User: The target is large ribosomal subunit protein uL18: MAQKSRADIRQGVHSRIRKKVRGTADRPRLAVYRSLNHIYAQVIDDQNGKTLATASTTEKGLGVKTGGNVEAARLVGKTIAERAQKAGIESVVFDRGGYVYHGRVKALIDASREAGLNKHEVREEAAAE

The starting design is an 83-residue minibinder: SEREERLRRGLAELSQREFMELMNIMQDMREAGELPEPKDPELYDRRIAKYAAGEPAPPMADALSEGDAEVAEAYFELRRARQ

Where do they meet?

Advisor: The structures and binding effects described here are all computed, not measured. Binder helix 2 lies across target Arg16, Arg34 and the loop around Gly98. Helix 3 meets the target's Ser35 to Asn37 loop and the strand bearing Tyr40, while helix 4 rests against the target helix carrying Arg10, Val13 and Ile17.

User: What does I25Y/M29I/D45H do?

Advisor: Predicted affinity decreases sharply, so the starting design remains the incumbent, on which edits are made. There, binder Ile25 and Met29 lean on target Arg16, and binder Asp45 hydrogen-bonds to target Ser35 and Asn37. The variant cannot be placed reliably, leaving the cause open.

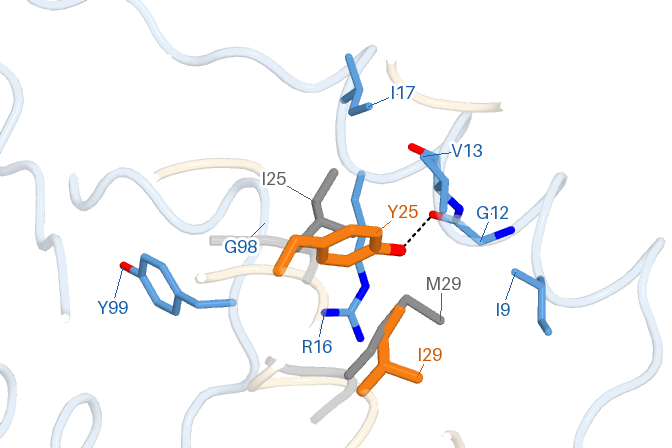
I25Y/M29I near target Val13, Arg16 and Gly98, with old side chains gray, new ones orange and target residues blue. Each close-up shows one of several predicted models, with close polar atoms joined by dashes; the text goes by what most predictions agree on, which may be fewer bonds.

User: And I25V/R30K/Y44W?

Advisor: Predicted affinity is about unchanged, and the incumbent stays. Binder Val25 keeps isoleucine's packing and its backbone hydrogen bond to target Gly98, suggesting that a smaller aliphatic group fits. Binder Lys30 loses a marginal contact with target Leu36, which binder Trp44 only grazes despite its larger ring.

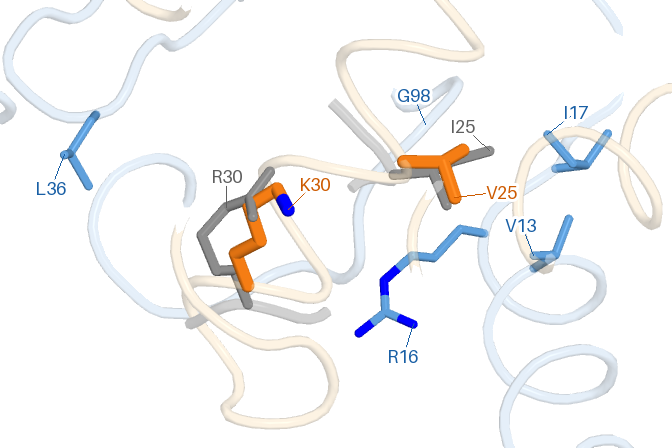
I25V/R30K beside target Val13, Arg16, Leu36 and Gly98.

User: How about R17Q/D28E/M29A, all in helix 2?

Advisor: Predicted affinity decreases. Binder Gln17 gives up arginine's salt bridge to target Asp95. Binder Asp28 pairs with both target Arg16 and Arg34, whereas the longer glutamate holds only Arg16, which the small binder Ala29 scarcely reaches. Any of these losses could contribute.

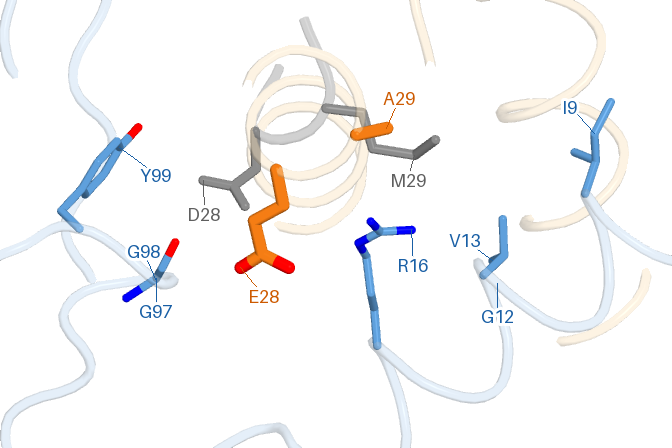
D28E/M29A with target Gly12, Arg16 and Tyr99.

User: What happens with E31K/A49K/A74K?

Advisor: There is a large decrease in predicted affinity. Binder Glu31 loses its salt bridges to target Arg34 and Arg104, and the lysine puts positive charge beside the latter, a plausible penalty. Binder Lys49 reaches target Thr58 and binder Lys74 approaches target Arg10, but their effects cannot be separated.

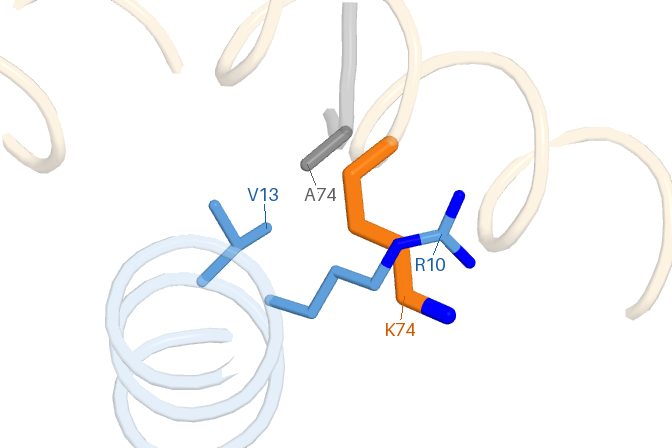
A74K next to target Arg10 and Val13.

User: What about M29V/D45R/A49W?

Advisor: Predicted affinity decreases steeply, and no dependable binding arrangement emerges. The incumbent's Asp45 hydrogen-bonds to the backbone of target Leu36 and Asn37. Arginine, a long hydrogen-bond donor, is probably a poor substitute for that short acceptor, though the other edits may matter too.

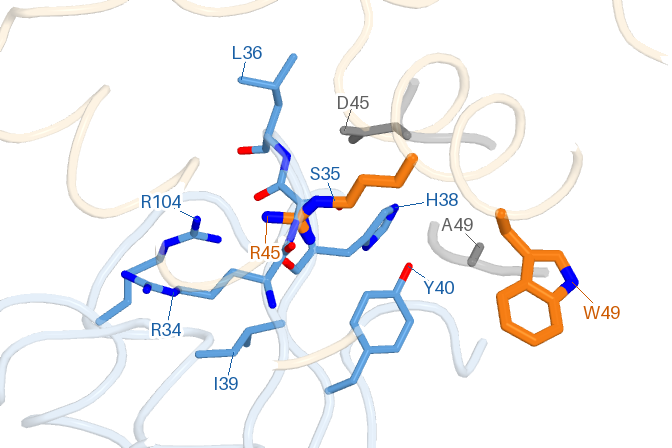
D45R/A49W laid onto the incumbent's pose, near target Ser35, Leu36 and Tyr40.

User: How does I25L/D28E/L78A fare?

Advisor: Predicted affinity holds roughly level, so the edits are not kept. Binder Leu25 preserves the backbone bond to target Gly98. Binder Glu28 now pairs with target Arg34 and hydrogen-bonds to His102, while binder Ala78 surrenders most of leucine's packing on the target helix. In this combination, those changes appear tolerable.

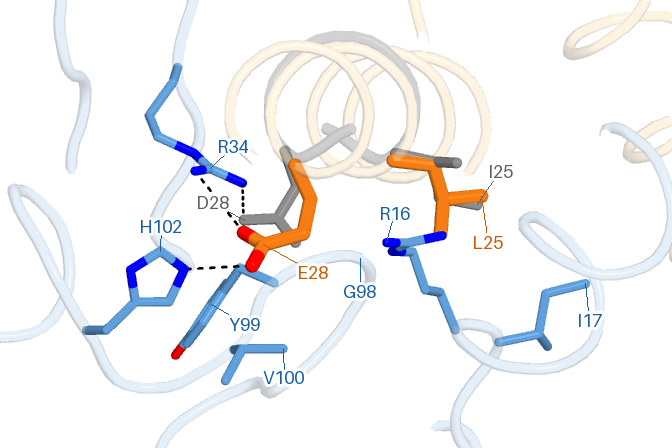
D28E/I25L among target Arg16, Arg34, Gly98 and His102.

User: And R17I/M29Y/E31K/A32S?

Advisor: Predicted affinity decreases greatly. Binder Tyr29 gains hydrogen bonds to target Val13 and Arg16, but binder positions 17 and 31 lose their salt bridges. The binder also shifts, and its Asn24 releases the backbone of target Val32 and Gly97. The new bonds apparently cannot compensate.

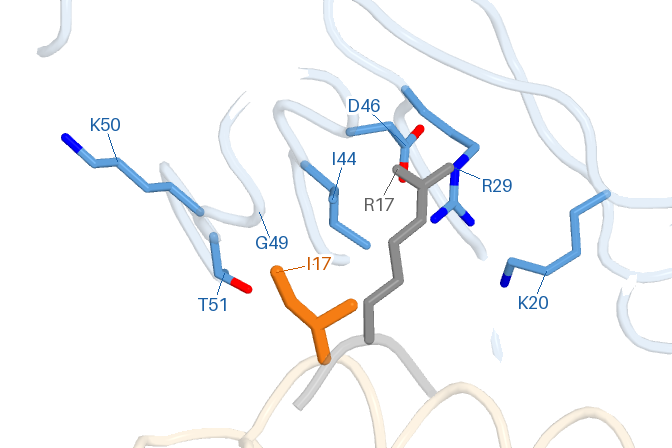
R17I with target Lys20, Arg29 and Ile44.

User: What comes of I25T/E31Y/I48M/L78Q?

Advisor: The decrease in predicted affinity is large, with no trustworthy structure to explain it. Binder Ile25 and Leu78 both cover target Val13 in the incumbent, so polar replacements may suit that surface poorly. Binder Tyr31 also lacks glutamate's charge.

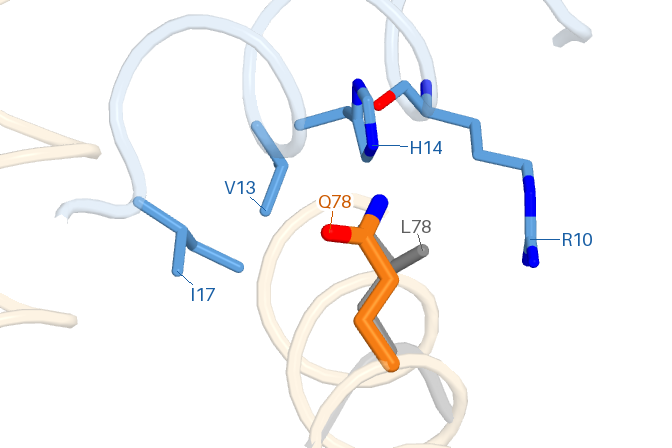
L78Q overlaid on the incumbent's pose, beside target Arg10, Val13, His14 and Ile17.

User: What does D28E/R30L/A52M give?

Advisor: It decreases predicted affinity. Binder Glu28 retains only target Arg16, and binder Ile25 separates from target Gly98. Binder Met52 still touches target Tyr40 but loses the backbone hydrogen bond to Gln42, while binder Leu30 finds no lasting partner.

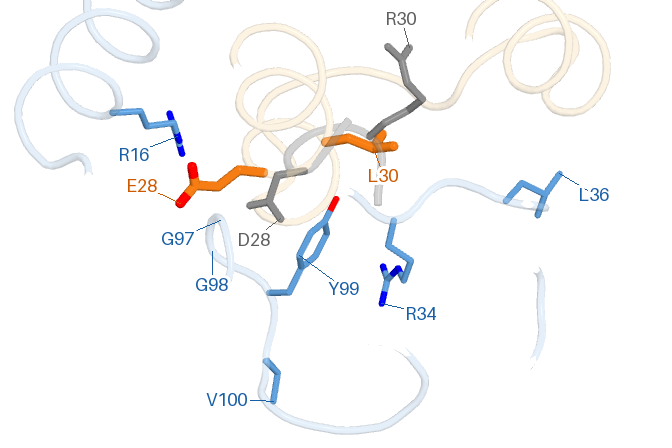
D28E/R30L near target Arg16, Arg34 and Leu36.

User: And D28E/I48L/L78E?

Advisor: Predicted affinity again decreases. Binder Glu28 forms a salt bridge only with target Arg34, so glutamate seems unable to reproduce aspartate's pairing with both arginines. Binder Leu48 loses target Tyr40, and binder Glu78 trades packing against target Arg10 and Val13 for a hydrogen bond to His14.

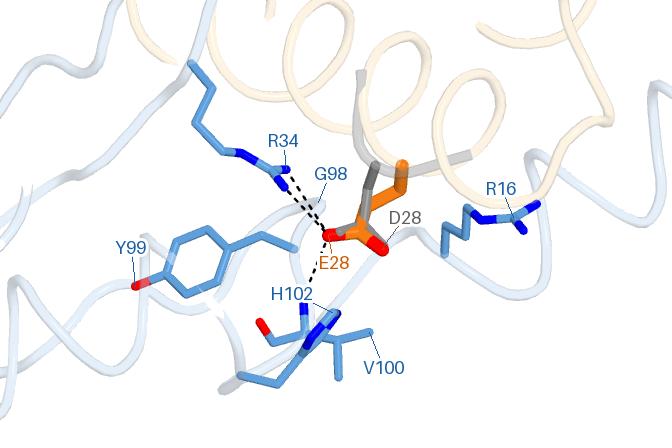
D28E with target Arg16, Arg34 and Val100.

User: What is the effect of I25R/E31N/P36L?

Advisor: Predicted affinity decreases markedly, and the binder's placement becomes uncertain. Its Arg25 would bring positive charge near target Arg16, while its Asn31 cannot form salt bridges. Both are plausible costs, whereas the binder's original loop residue Pro36 has no stable target contact to lose.

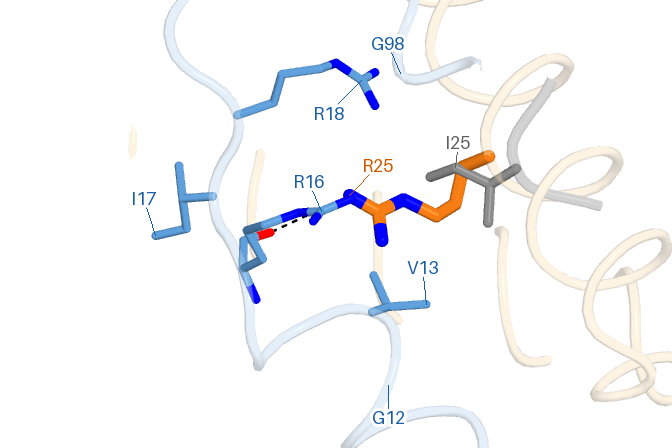
I25R beside target Val13, Arg16 and Gly98.

User: How about D28A/E34N/D45V?

Advisor: A steep decrease in predicted affinity follows, without a credible model of the complex. The edits remove the binder acids that pair with target Arg16, and binder Val45 has no side-chain group to hydrogen-bond with the target's Ser35 loop. Lost polar pairing is a likely explanation.

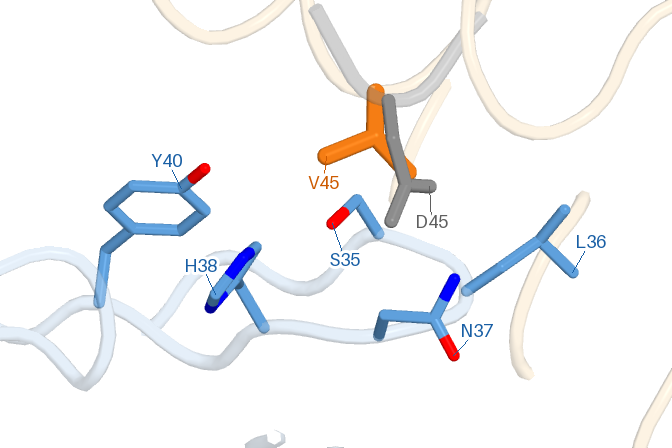
D45V superimposed on the incumbent's pose, near target Ser35, Leu36 and Asn37.

User: What about Q27M/A49E/G67A/A74E?

Advisor: Predicted affinity increases, and this variant becomes the incumbent. Binder Met27 keeps glutamine's contacts with target Arg34, Ser35 and Leu36, with a less polar side chain that may suit the leucine. Binder Glu49 rests against target Tyr40 and Thr58, and binder Glu74 gains salt bridges to target Arg6 and Arg10. Binder Ala67 makes no persistent contact. No single edit can be credited.

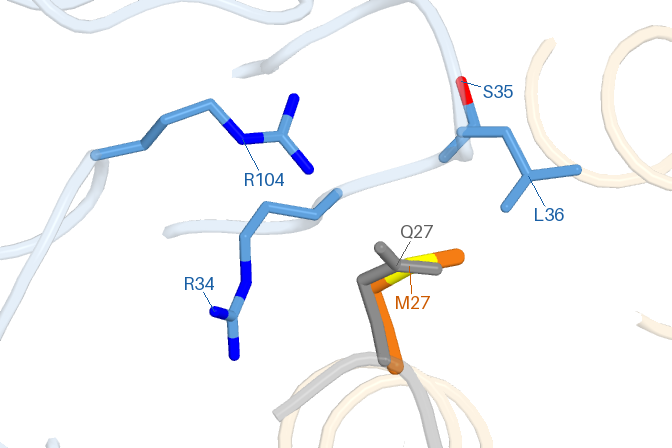
Q27M alongside target Arg34, Ser35 and Leu36.

User: And M20F/A52Y/L78A?

Advisor: Predicted affinity increases further, and all three edits carry forward. Binder Phe20 replaces methionine against target Tyr33. Binder Tyr52 loses alanine's backbone hydrogen bond but spreads over target Tyr33, Tyr40, Gln42 and Ser56. Aromatic packing across these strands may outweigh the shrinkage at binder position 78, which now contacts only target His14.

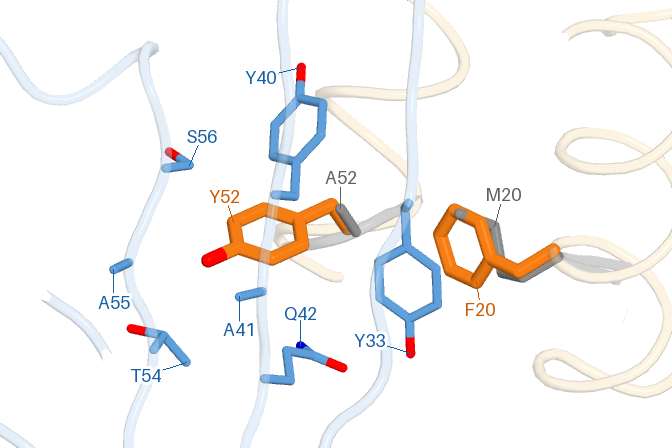
A52Y/M20F with target Tyr33, Tyr40, Gln42 and Ser56.

User: How does M27E/D45E/E49A compare?

Advisor: Against the new incumbent, predicted affinity decreases. Binder Glu27 keeps the same neighbors but puts a charge beside target Leu36. Binder Glu45 preserves most of aspartate's hydrogen bonds, losing the one to target Asn37's side chain, and binder Ala49 no longer reaches target Thr58.

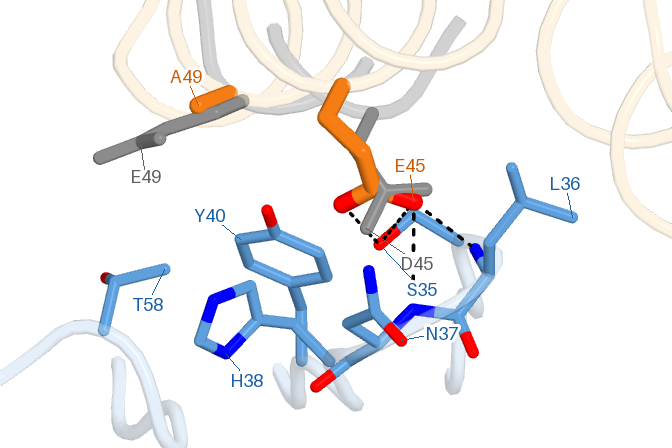
D45E/E49A near target Ser35, Asn37, Tyr40 and Thr58.

User: What happens with M27Q/Y52D/A78E?

Advisor: Predicted affinity decreases sharply. Binder Asp52 keeps none of tyrosine's contacts, consistent with that target patch favoring a broad ring over a small charged group. Binder Gln27 also retains only target Arg34, although binder Glu78 adds a hydrogen bond to target His14.

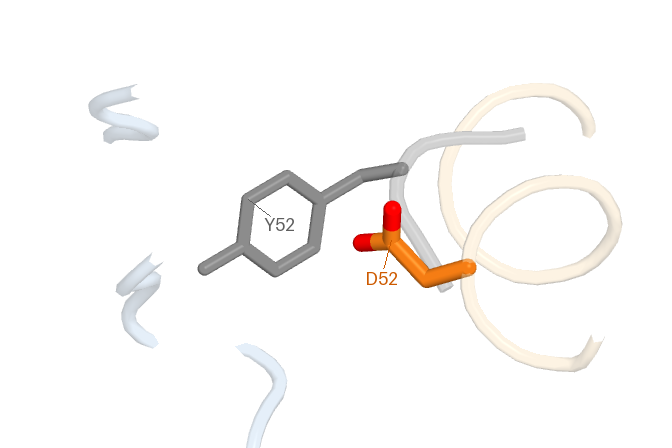
Y52D, with the incumbent laid onto the variant's pose.

User: And E21P/Y44S/D45S/E49R?

Advisor: This brings a large decrease in predicted affinity. Binder Pro21 loses the hydrogen bond to target Arg18's backbone and may distort helix 2. The short binder Ser44 leaves target Leu36, and binder Ser45 loses aspartate's hydrogen bonds to that loop. Binder Arg49 still contacts target Thr58.

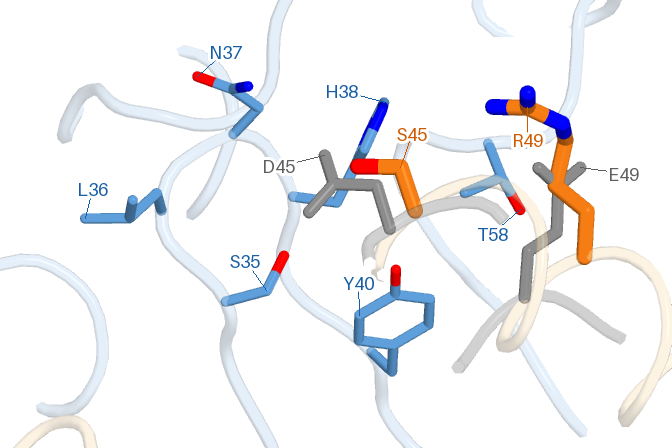
D45S/E49R beside target Ser35, Leu36, Asn37 and Thr58.

User: What does M29L/Y44F/E74R do?

Advisor: Predicted affinity increases, making this the incumbent. Binder Leu29 stays against target Arg16, and binder Phe44 covers target Leu36 without the hydroxyl. Binder Arg74 gives up a salt bridge and sits near the like charges of target Arg6 and Arg10, yet packs along Ile9, Arg10 and Val13. Elsewhere, binder Glu18 gains a salt bridge to target Lys20, while binder Glu34 loses one to target Arg16. These mixed changes do not clearly explain the gain.

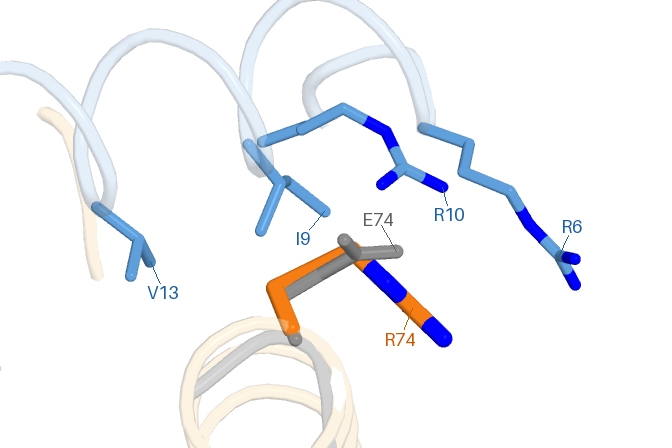
E74R among target Arg6, Ile9, Arg10 and Val13.

User: Which design is best overall, and what does this target want?

Advisor: The best is the current incumbent: SEREERLRRGLAELSQREFFELMNIMMDLREAGELPEPKDPELFDRRIEKYYAGEPAPPMADALSEADAEVAERYFEARRARQ

It carries M20F/Q27M/M29L/Y44F/A49E/A52Y/G67A/A74R/L78A. Predicted affinity increases greatly over the start, and the interface is modelled with confidence.

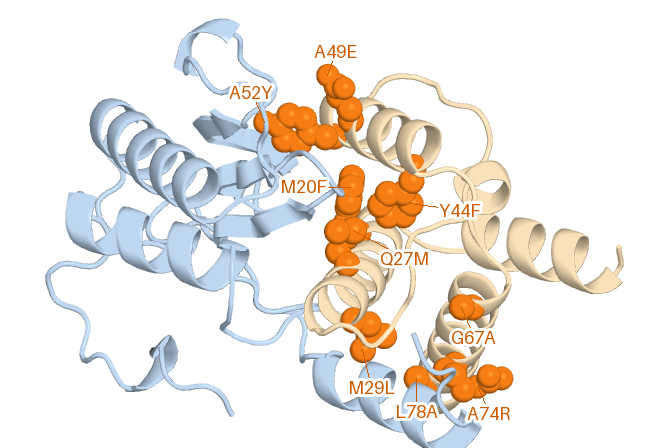
The whole final complex, with the target pale blue, the binder pale orange and side chains that differ from the start as orange spheres.

Because edits always come in groups, preferences at single positions are inferences. The predictions favor a polar framework: binder Asp28 and Glu31 facing the target's arginines, binder Asp45 bonding to the target's Ser35 loop, and binder Arg17, Glu21 and Asn24 holding the target backbone.

Around it, they favor aliphatic side chains at binder positions 25, 29 and 48, methionine at 27, and aromatic rings at 20, 44 and 52 to cover target Tyr33, Leu36 and Tyr40. Binder position 74 accepts a long side chain of either charge in some combinations, and 78 can be small.

The changes to avoid, by these predictions, are replacing the binder's Asp45 or Arg17, removing its negative charge at 28 or 31, putting polar or charged groups at 25, and exchanging its Tyr52 for a small acid.